# Side-chain replacements in a minibinder for a Nocardia DUF4352 protein

The target was a DUF4352 domain-containing protein from Nocardia.

Target sequence: MRRLLLLLLLLPTACGTDAPPVAPPPPPAPTAYVRTPQDCAKLTVTASTVEPGIGYILGTHAEWLPKGQFIRIRVAIVNTDNTFHTTRPADYQLDDTADAAHPPSVDAMAIKRQPTELTLGAGNRLEMDLWYDIPPNTGPRQLRDAVCATIIPLPS

Starting binder sequence: MTSQFIVDRGGEETAQLTIEEKNGKIVNVTASLFEGSNQINVEITEDGELKIKDKELDKRLSKEEKEEIKEEVLEAAREELEEYLRR

Predicted structure:
């Protein structure tokens, strides 16, 4: 399938211009990021797809290899409250079948342009990928919100 | 309802889509299309108008190229919304 690659080649000014608009206008900046257990019921997180055993990901200039295996988990995050709530993908740990916990792979998340902090307005929904790098002899068991101690089951 | 999707488009491309829908119908799509360090930002309104934020790019693009961008963005938005609504 043809991509929009040819059209992006017509954008020589993406670097070196005023910061281009990246997304819809951001919500008002929060005073400070504080996530507490009392806020835990306000964000609903579900996992829809699990792709284990990924041997590389393609970056801008090279293939990136995992230390063990990459695992991609697609999640949807819904703010059920009437005000903004912030969360961080790094708080969502992957528990493996050997009971070890793993944070998202910082490198894989960056290469795939996944956010490091999310602010969702009232009633808004975001779907994104969480990328993990875990030993090859284990597998994904569940996601866990480490702040809220909430289990996010993986789809069968 | 407003839903956002961050989508791996394969290769070096990522798309960030913001979809406003009412009763299963798309009424607005805002998209940021990334390839490496390059980015374009577009909006597609309910009546099908493509708006390109970068004025210089808007002038350089042909009508055929703009229609191709619109069709790709709308196809991606429909795919993501349909999958979400099916769940």
């Amino acid at each position: 399938m043809r991509r929009l690659l040819l059209l992006l080649l017509l954008l020589p000014t993406a670097c070196g211009t005023d910061a281009p608009p990246v997304a819809p206008p951001p919500p008002p900046a929060p005073t400070a990021y504080v996530r507490t257990p009392q806020d835990c019921a306000k964000l609903t997180v579900t996992a829809s797809t699990v792709e284990p055993g990924i041997g590389y990901i393609l970056g801008t200039h090279a293939e990136w290899l995992p230390k063990g295996q990459f695992i991609r988990i697609r999640v949807a995050i819904v703010n059920t409250d009437n005000t903004f709530h912030t969360t961080r993908p790094a708080d969502y740990q992957l528990d493996d079948t050997a009971d070890a916990a793993h944070p998202p792979s910082v490198d894989a998340m960056a290469i795939k342009r996944q956010p490091t902090e999310l602010t969702l307005g009232a009633g808004n929904r975001l779907e994104m990928d969480l990328w993990y790098d875990i030993p090859p002899n284990t597998g994904p068991r569940q996601l866990r919100d480490a702040v809220c101690a909430t289990i996010i089951p993986l789809p069968s | 309802m407003t839903s956002q999707f961050i989508v791996d488009r394969g290769g070096e491309e990522t798309a960030q889509l913001t979809i406003e829908e009412k009763n299963g119908k798309i009424v607005n799509v805002t998209a940021s299309l990334f390839e490496g360090s390059n980015q374009i930002n577009v909006e597609i309104t309910e009546d099908g108008e493509l708006k390109i934020k970068d004025k210089e790019l808007d002038k350089r693009l042909s009508k055929e190229e703009k229609e191709e961008i619109k069709e790709e963005v709308l196809e991606a938005a429909r795919e993501e919304l349909e999958e979400y609504l099916r769940r």

All structures here were modeled, and every effect on binding is a prediction drawn from them, not a measurement.

1. Q39V, in the binder's fourth strand, was predicted to be harmless. Neither glutamine nor valine held a steady contact with the target, which probably explains the indifference. The starting binder remained the reference, meaning the best design so far.

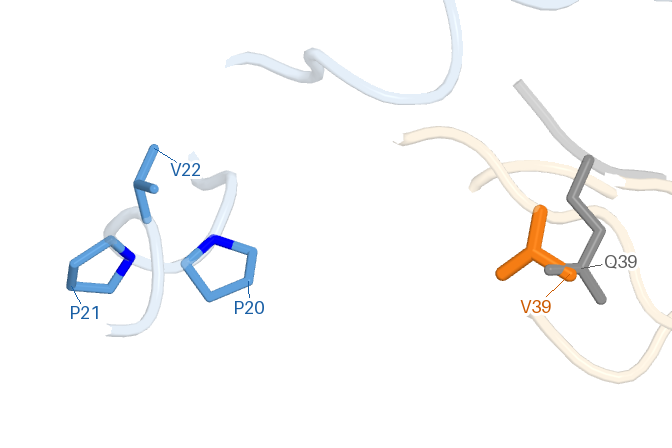
Q39V near target P20, P21 and V22, with the old side chain in gray, the new one in orange and target residues in blue. The close-ups each come from a single predicted structure, whose polar contacts are dashed; the text follows the consensus of the predictions, so the two can differ.

2. L33F, in the third strand, left predicted binding about the same and was not kept. Leucine had rested against target L4, whereas phenylalanine only grazed target L8. The binder shifted, gaining a hydrogen bond from its E12 to the target's R113 backbone region while its D8 lost packing against target K112.

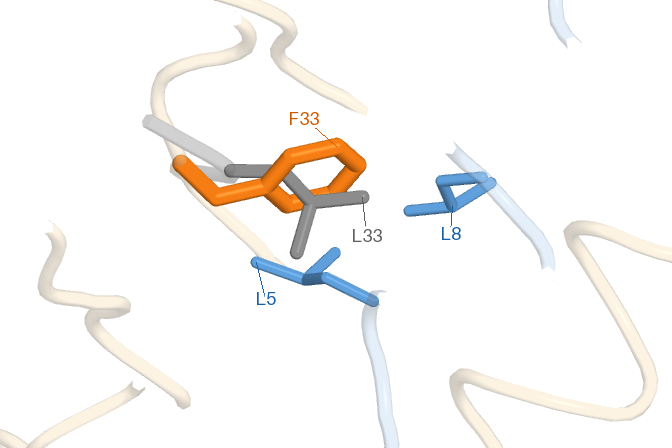
L33F near target L5 and L8, with the old binder laid onto the new pose.

3. Q4N, in the first strand, was computed to be neutral and was set aside. Both residues formed backbone hydrogen bonds with target R125 and E127 and lay against target L126. Asparagine added a bond to the R125 backbone, but the main-chain pairing, which either residue could supply, seemed to matter more.

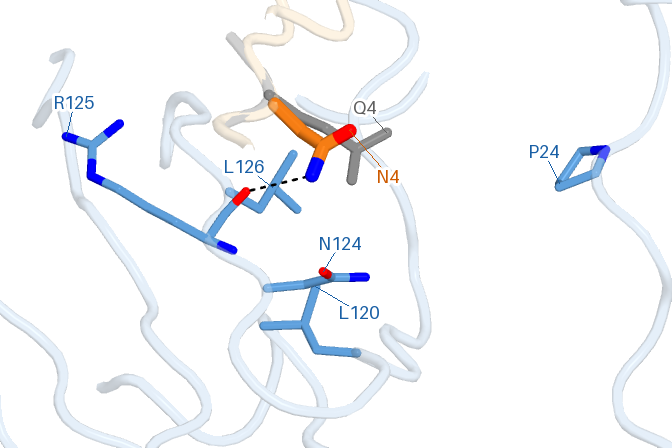
Q4N beside target N124, R125 and L126.

4. The variant combining D8Y in the first strand with N38Y and Q39W in the fourth underperformed in silico and was dropped. Binder D8 had formed a salt bridge with target K112, N38 had touched target A14, and Q39 had no steady partner. The variant could not be placed reliably. Losing the salt bridge was a plausible cause, but no single replacement could be blamed.

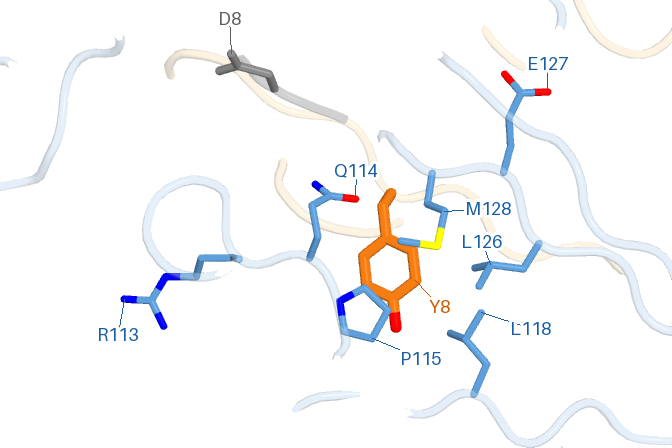
D8Y near target R113, Q114 and P115, with the variant laid onto the reference pose.

5. E35V, in the third strand, was expected neither to help nor to hurt, and the reference stood. Valine lay against target L8 just as glutamate had, suggesting that this contact did not need a charge.

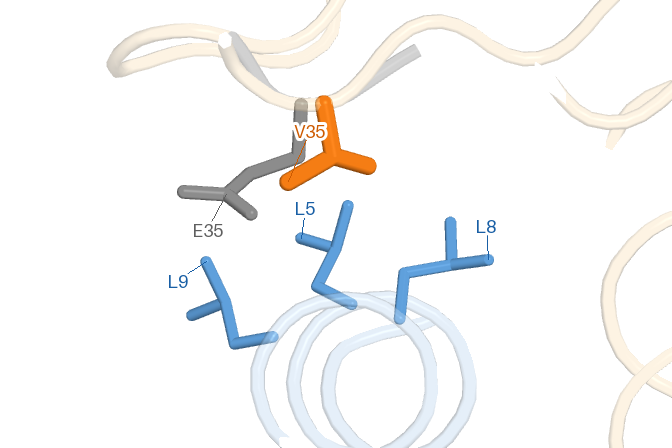
E35V beside target L5, L8 and L9.

6. E12D, in the loop after the first strand, was predicted to improve binding and became the reference. Glutamate had brushed target G59 and T60, and the shorter aspartate also came lightly against target L58 and R113. Elsewhere, binder E72 gained packing on target R3 and a hydrogen bond to the backbone of target L4. A compact acid may suit a loop near an arginine, though such faint local contacts did not fully explain the gain.

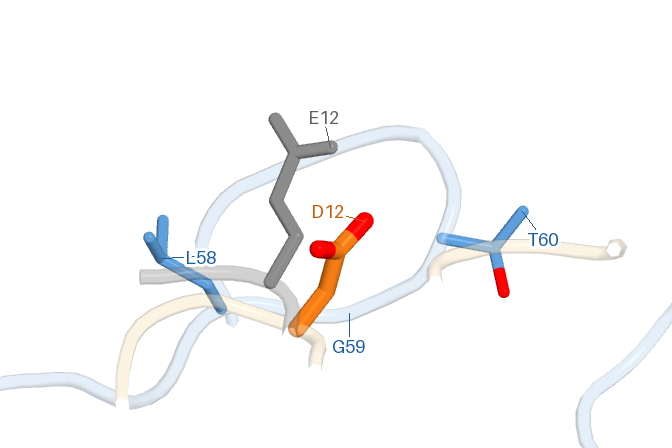
E12D beside target L58, G59 and T60.

7. Together, F5S in the first strand, D12L in the loop and E68I in the second helix were computed to be strongly unfavorable and were discarded. Binder F5 had packed against target E127, D12 had skimmed the target's L58–T60 loop and R113, and E68 had grazed target L7. No trustworthy pose emerged, so the loss of an aromatic ring could not be separated from the loss of the acids.

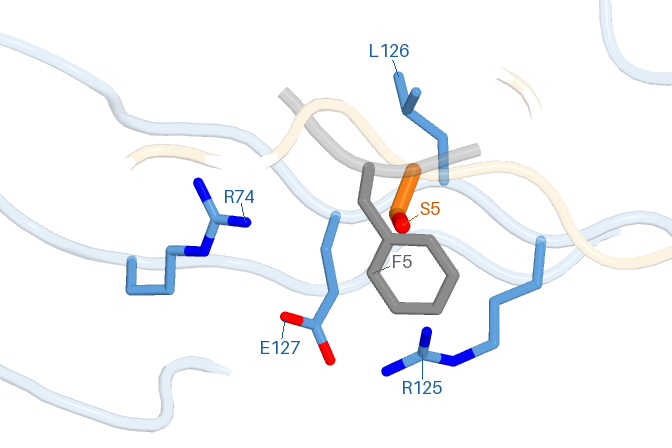
F5S near target R74, R125 and E127, with the variant laid onto the reference pose.

8. D12P was expected to hurt, so aspartate stayed in the loop. Proline still brushed target G59 and T60 but no longer reached L58 or R113. The pose moved, and binder E72 lost its bond to target L4. Proline removes the charge and constrains the backbone, and either could have mattered.

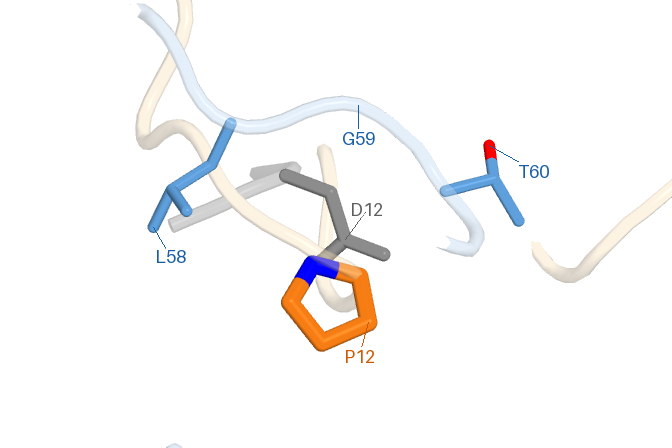
D12P beside target L58, G59 and T60.

9. D8W, in the first strand, was predicted to impair binding severely and was rejected. Aspartate had packed against target K112 and formed a salt bridge with it, despite lying near the like charge of target D129. With tryptophan, the complex could not be modeled with confidence. As with the earlier tyrosine-containing variant, a bulky ring appeared to be a poor substitute for a small acid facing lysine.

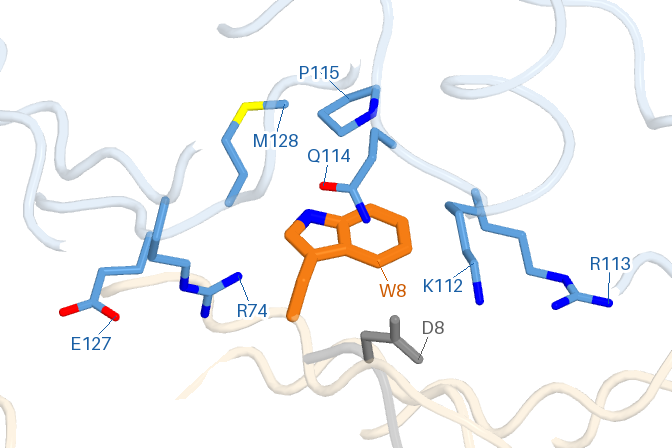
D8W near target K112, R113 and Q114, with the variant laid onto the reference pose.

10. T14Y, in the second strand, underperformed by a wide margin in silico and was not kept. Threonine had both packed against target R113 and hydrogen-bonded to it, while tyrosine retained only the packing. Binder F34 also lost its hold on R113, and binder E72 its bond to target L4. The larger ring probably disturbed the close fit around the arginine.

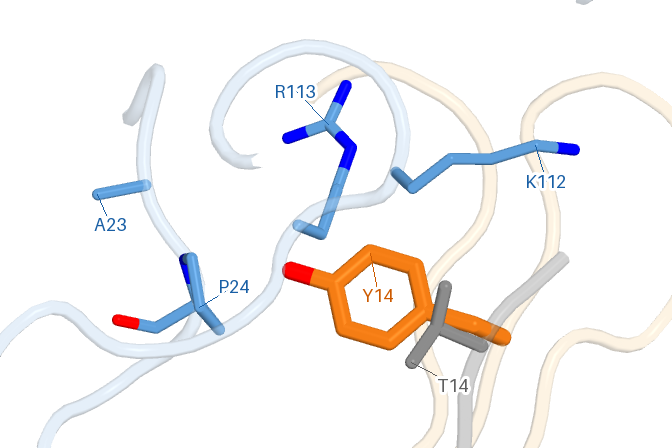
T14Y beside target K112 and R113.

11. I6S, in the first strand, was predicted to be harmful, and isoleucine was retained. It had packed against target P115, L126 and M128. Serine kept the backbone bonds to target R74 and E127 and added a hydrogen bond to Q114, but of that packing only M128 remained. The binder shifted, and its D8 stopped packing on target K112. A new polar bond apparently could not pay for lost hydrophobic contact.

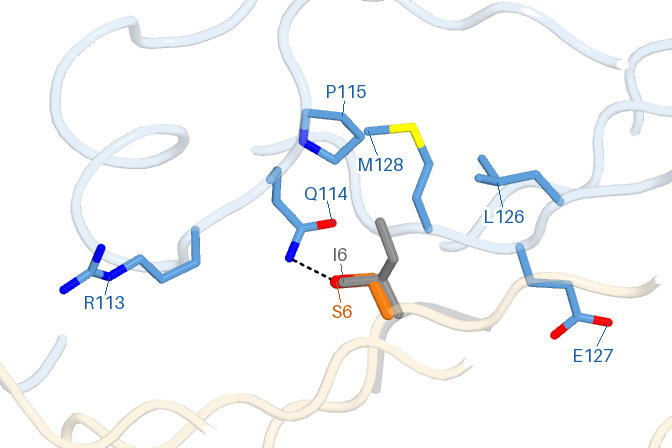
I6S among target Q114, P115, L126 and M128.

12. F5R, A15I and F34K, in the first, second and third strands, were together expected to hurt badly and were abandoned. Binder F5 had lain on target E127 and F34 on target R113, while A15 had no steady contact. The variant's placement was uncertain. New positive charges near target R74, R113 and R125 may have been repelled, but the individual effects were unresolved.

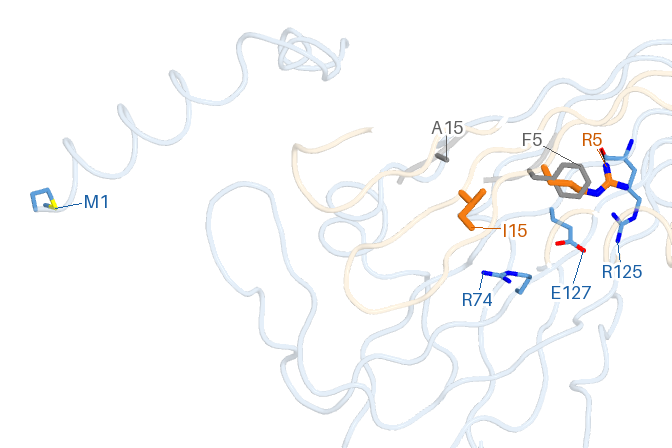
F5R and A15I, with target M1, R74, R125 and E127.

13. E65L, in the second helix, made little computed difference and was not adopted. Glutamate had touched target L10, whereas leucine found no lasting partner. Binder E72 again lost its bond to target L4, this time without evident cost, which argued against that bond being essential.

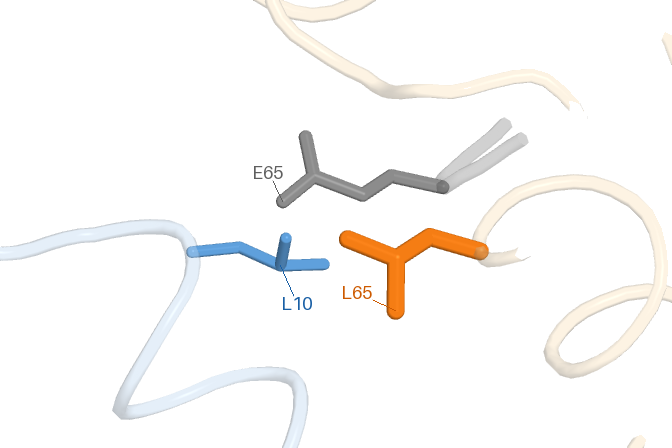
E65L near target L10.

14. F34M, in the third strand, outperformed the reference in silico and took its place, with E12D retained. Methionine packed on target R113 as phenylalanine had. The binder shifted so that its D12 settled against target G59, while its L33 and E72 lost packing on target L4 and R3, respectively. A flexible side chain may have fitted along the arginine more easily than a rigid ring.

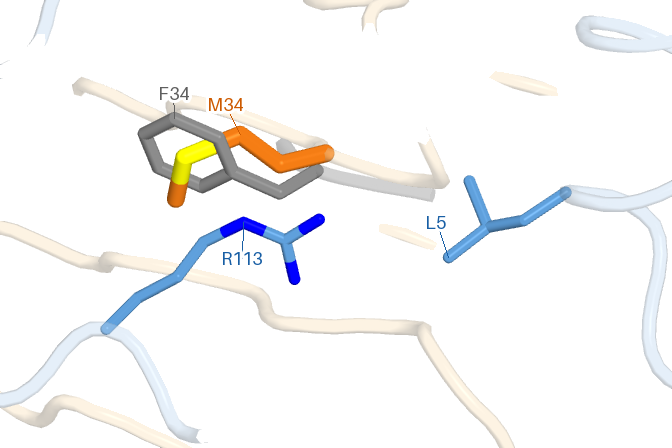
F34M beside target L5 and R113.

15. E35W, next along that strand, was computed to be highly unfavorable and was rejected. Glutamate had only skimmed target L6, L9 and R113, and tryptophan made no steady contact. In the altered pose, binder T14 and G36 lost their hydrogen bonds to target R113, and M34 lost its packing there. Since valine had been tolerated earlier, bulk seemed a likelier cause than the missing charge.

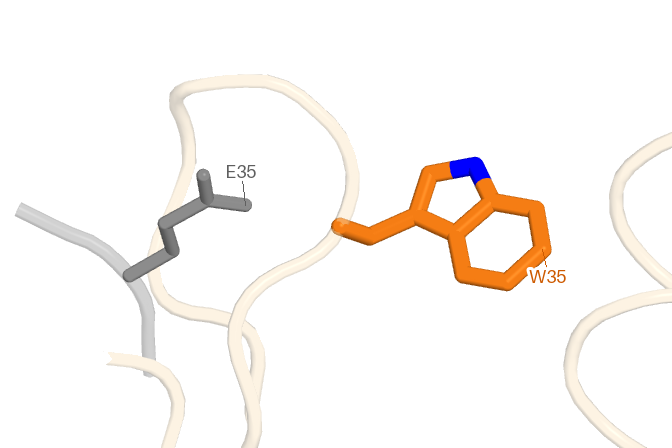
E35W, with the old binder laid onto the new pose and no target residue close enough to draw.

16. Q39V, tried on the updated reference, was again predicted to be harmless and was not kept. The pose shifted and binder R9 came against target M1, but this fourth-strand position had no steady partner with either side chain.

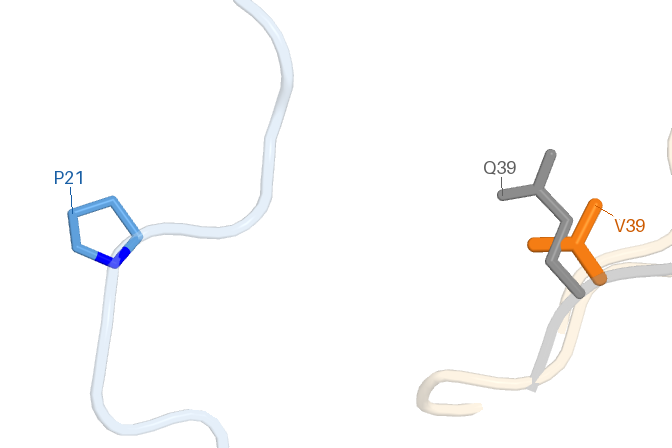
Q39V near target P21.

17. S3A and Q4I in the first strand, combined with Q39V, performed about as well as the reference in silico and were not adopted. Alanine packed on target R125, which serine had only grazed. Isoleucine preserved glutamine's backbone pairing and its contact with target L126, and valine brushed the target's D18–P21 stretch. Binder G11 lost a backbone bond to target K112, possibly offsetting any gain.

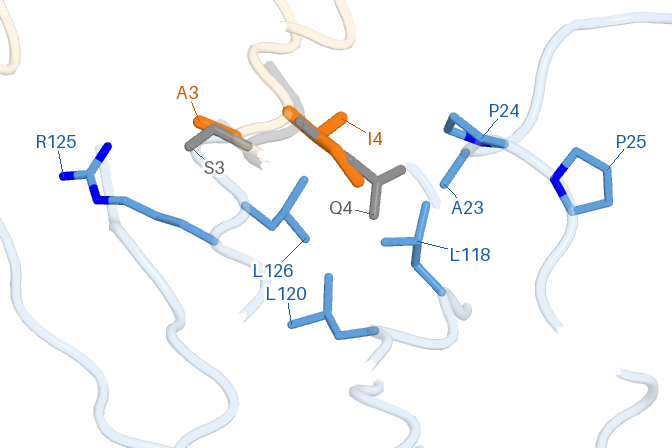
S3A and Q4I near target L118, L120, R125 and L126.

18. S3A and Q4I, combined with Y84I in the second helix, were predicted to be helpful, and all were carried forward. Binder A3 again packed on target R125, and I4 kept the strand pairing and the contact with target L126. Isoleucine at 84 lay against R125 as tyrosine had, and the pose shifted. Comparison with the previous variant pointed toward Y84I, but it was never tested alone, and the contacts did not explain its advantage.

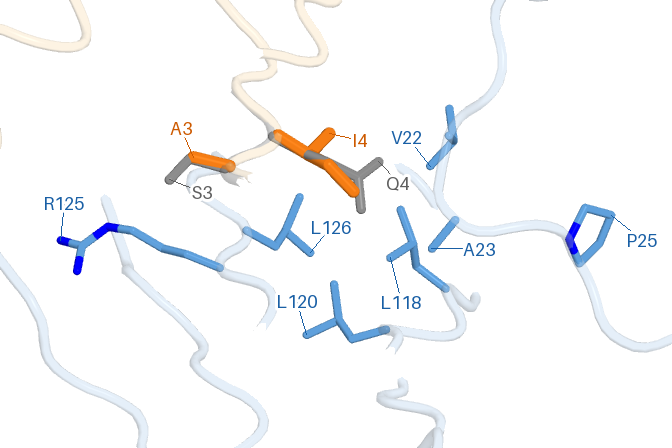
S3A and Q4I with target L118, L120, R125 and L126.

That variant was the best overall. It carried S3A, Q4I, E12D, F34M and Y84I, and was predicted to bind far better than the starting design, with a confidently modeled interface.

Final binder sequence: MTAIFIVDRGGDETAQLTIEEKNGKIVNVTASLMEGSNQINVEITEDGELKIKDKELDKRLSKEEKEEIKEEVLEAAREELEEILRR

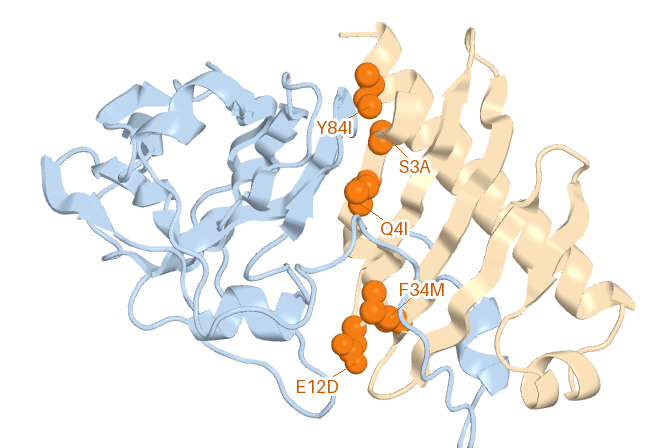
The whole final complex, with the target in pale blue, the binder in pale orange and side chains that differ from the start as orange spheres.

The predictions favored a binder whose first strand paired with target R125 and E127 through the backbones of positions 2, 4 and 6. Position 4 accepted polar or hydrophobic side chains, whereas position 6 needed a hydrophobic one against target P115, L126 and M128. Alanine at 3 and isoleucine at 84 packed on target R125 in the best design. Both variants that replaced binder F5 fared poorly, though each carried other replacements.

Around target K112 and R113, the models favored small acids at binder positions 8 and 12, which formed salt bridges with K112 and R113, respectively, in the final complex. They also favored a compact hydrogen-bonding residue at 14 and flexible methionine at 34, with the backbone of binder G36 also holding R113. Positions 33, 39 and 65 tolerated the single replacements tried. The changes to avoid, according to the predictions, were large aromatic residues at 8, 14 or 35, proline at 12 and a small polar residue at 6.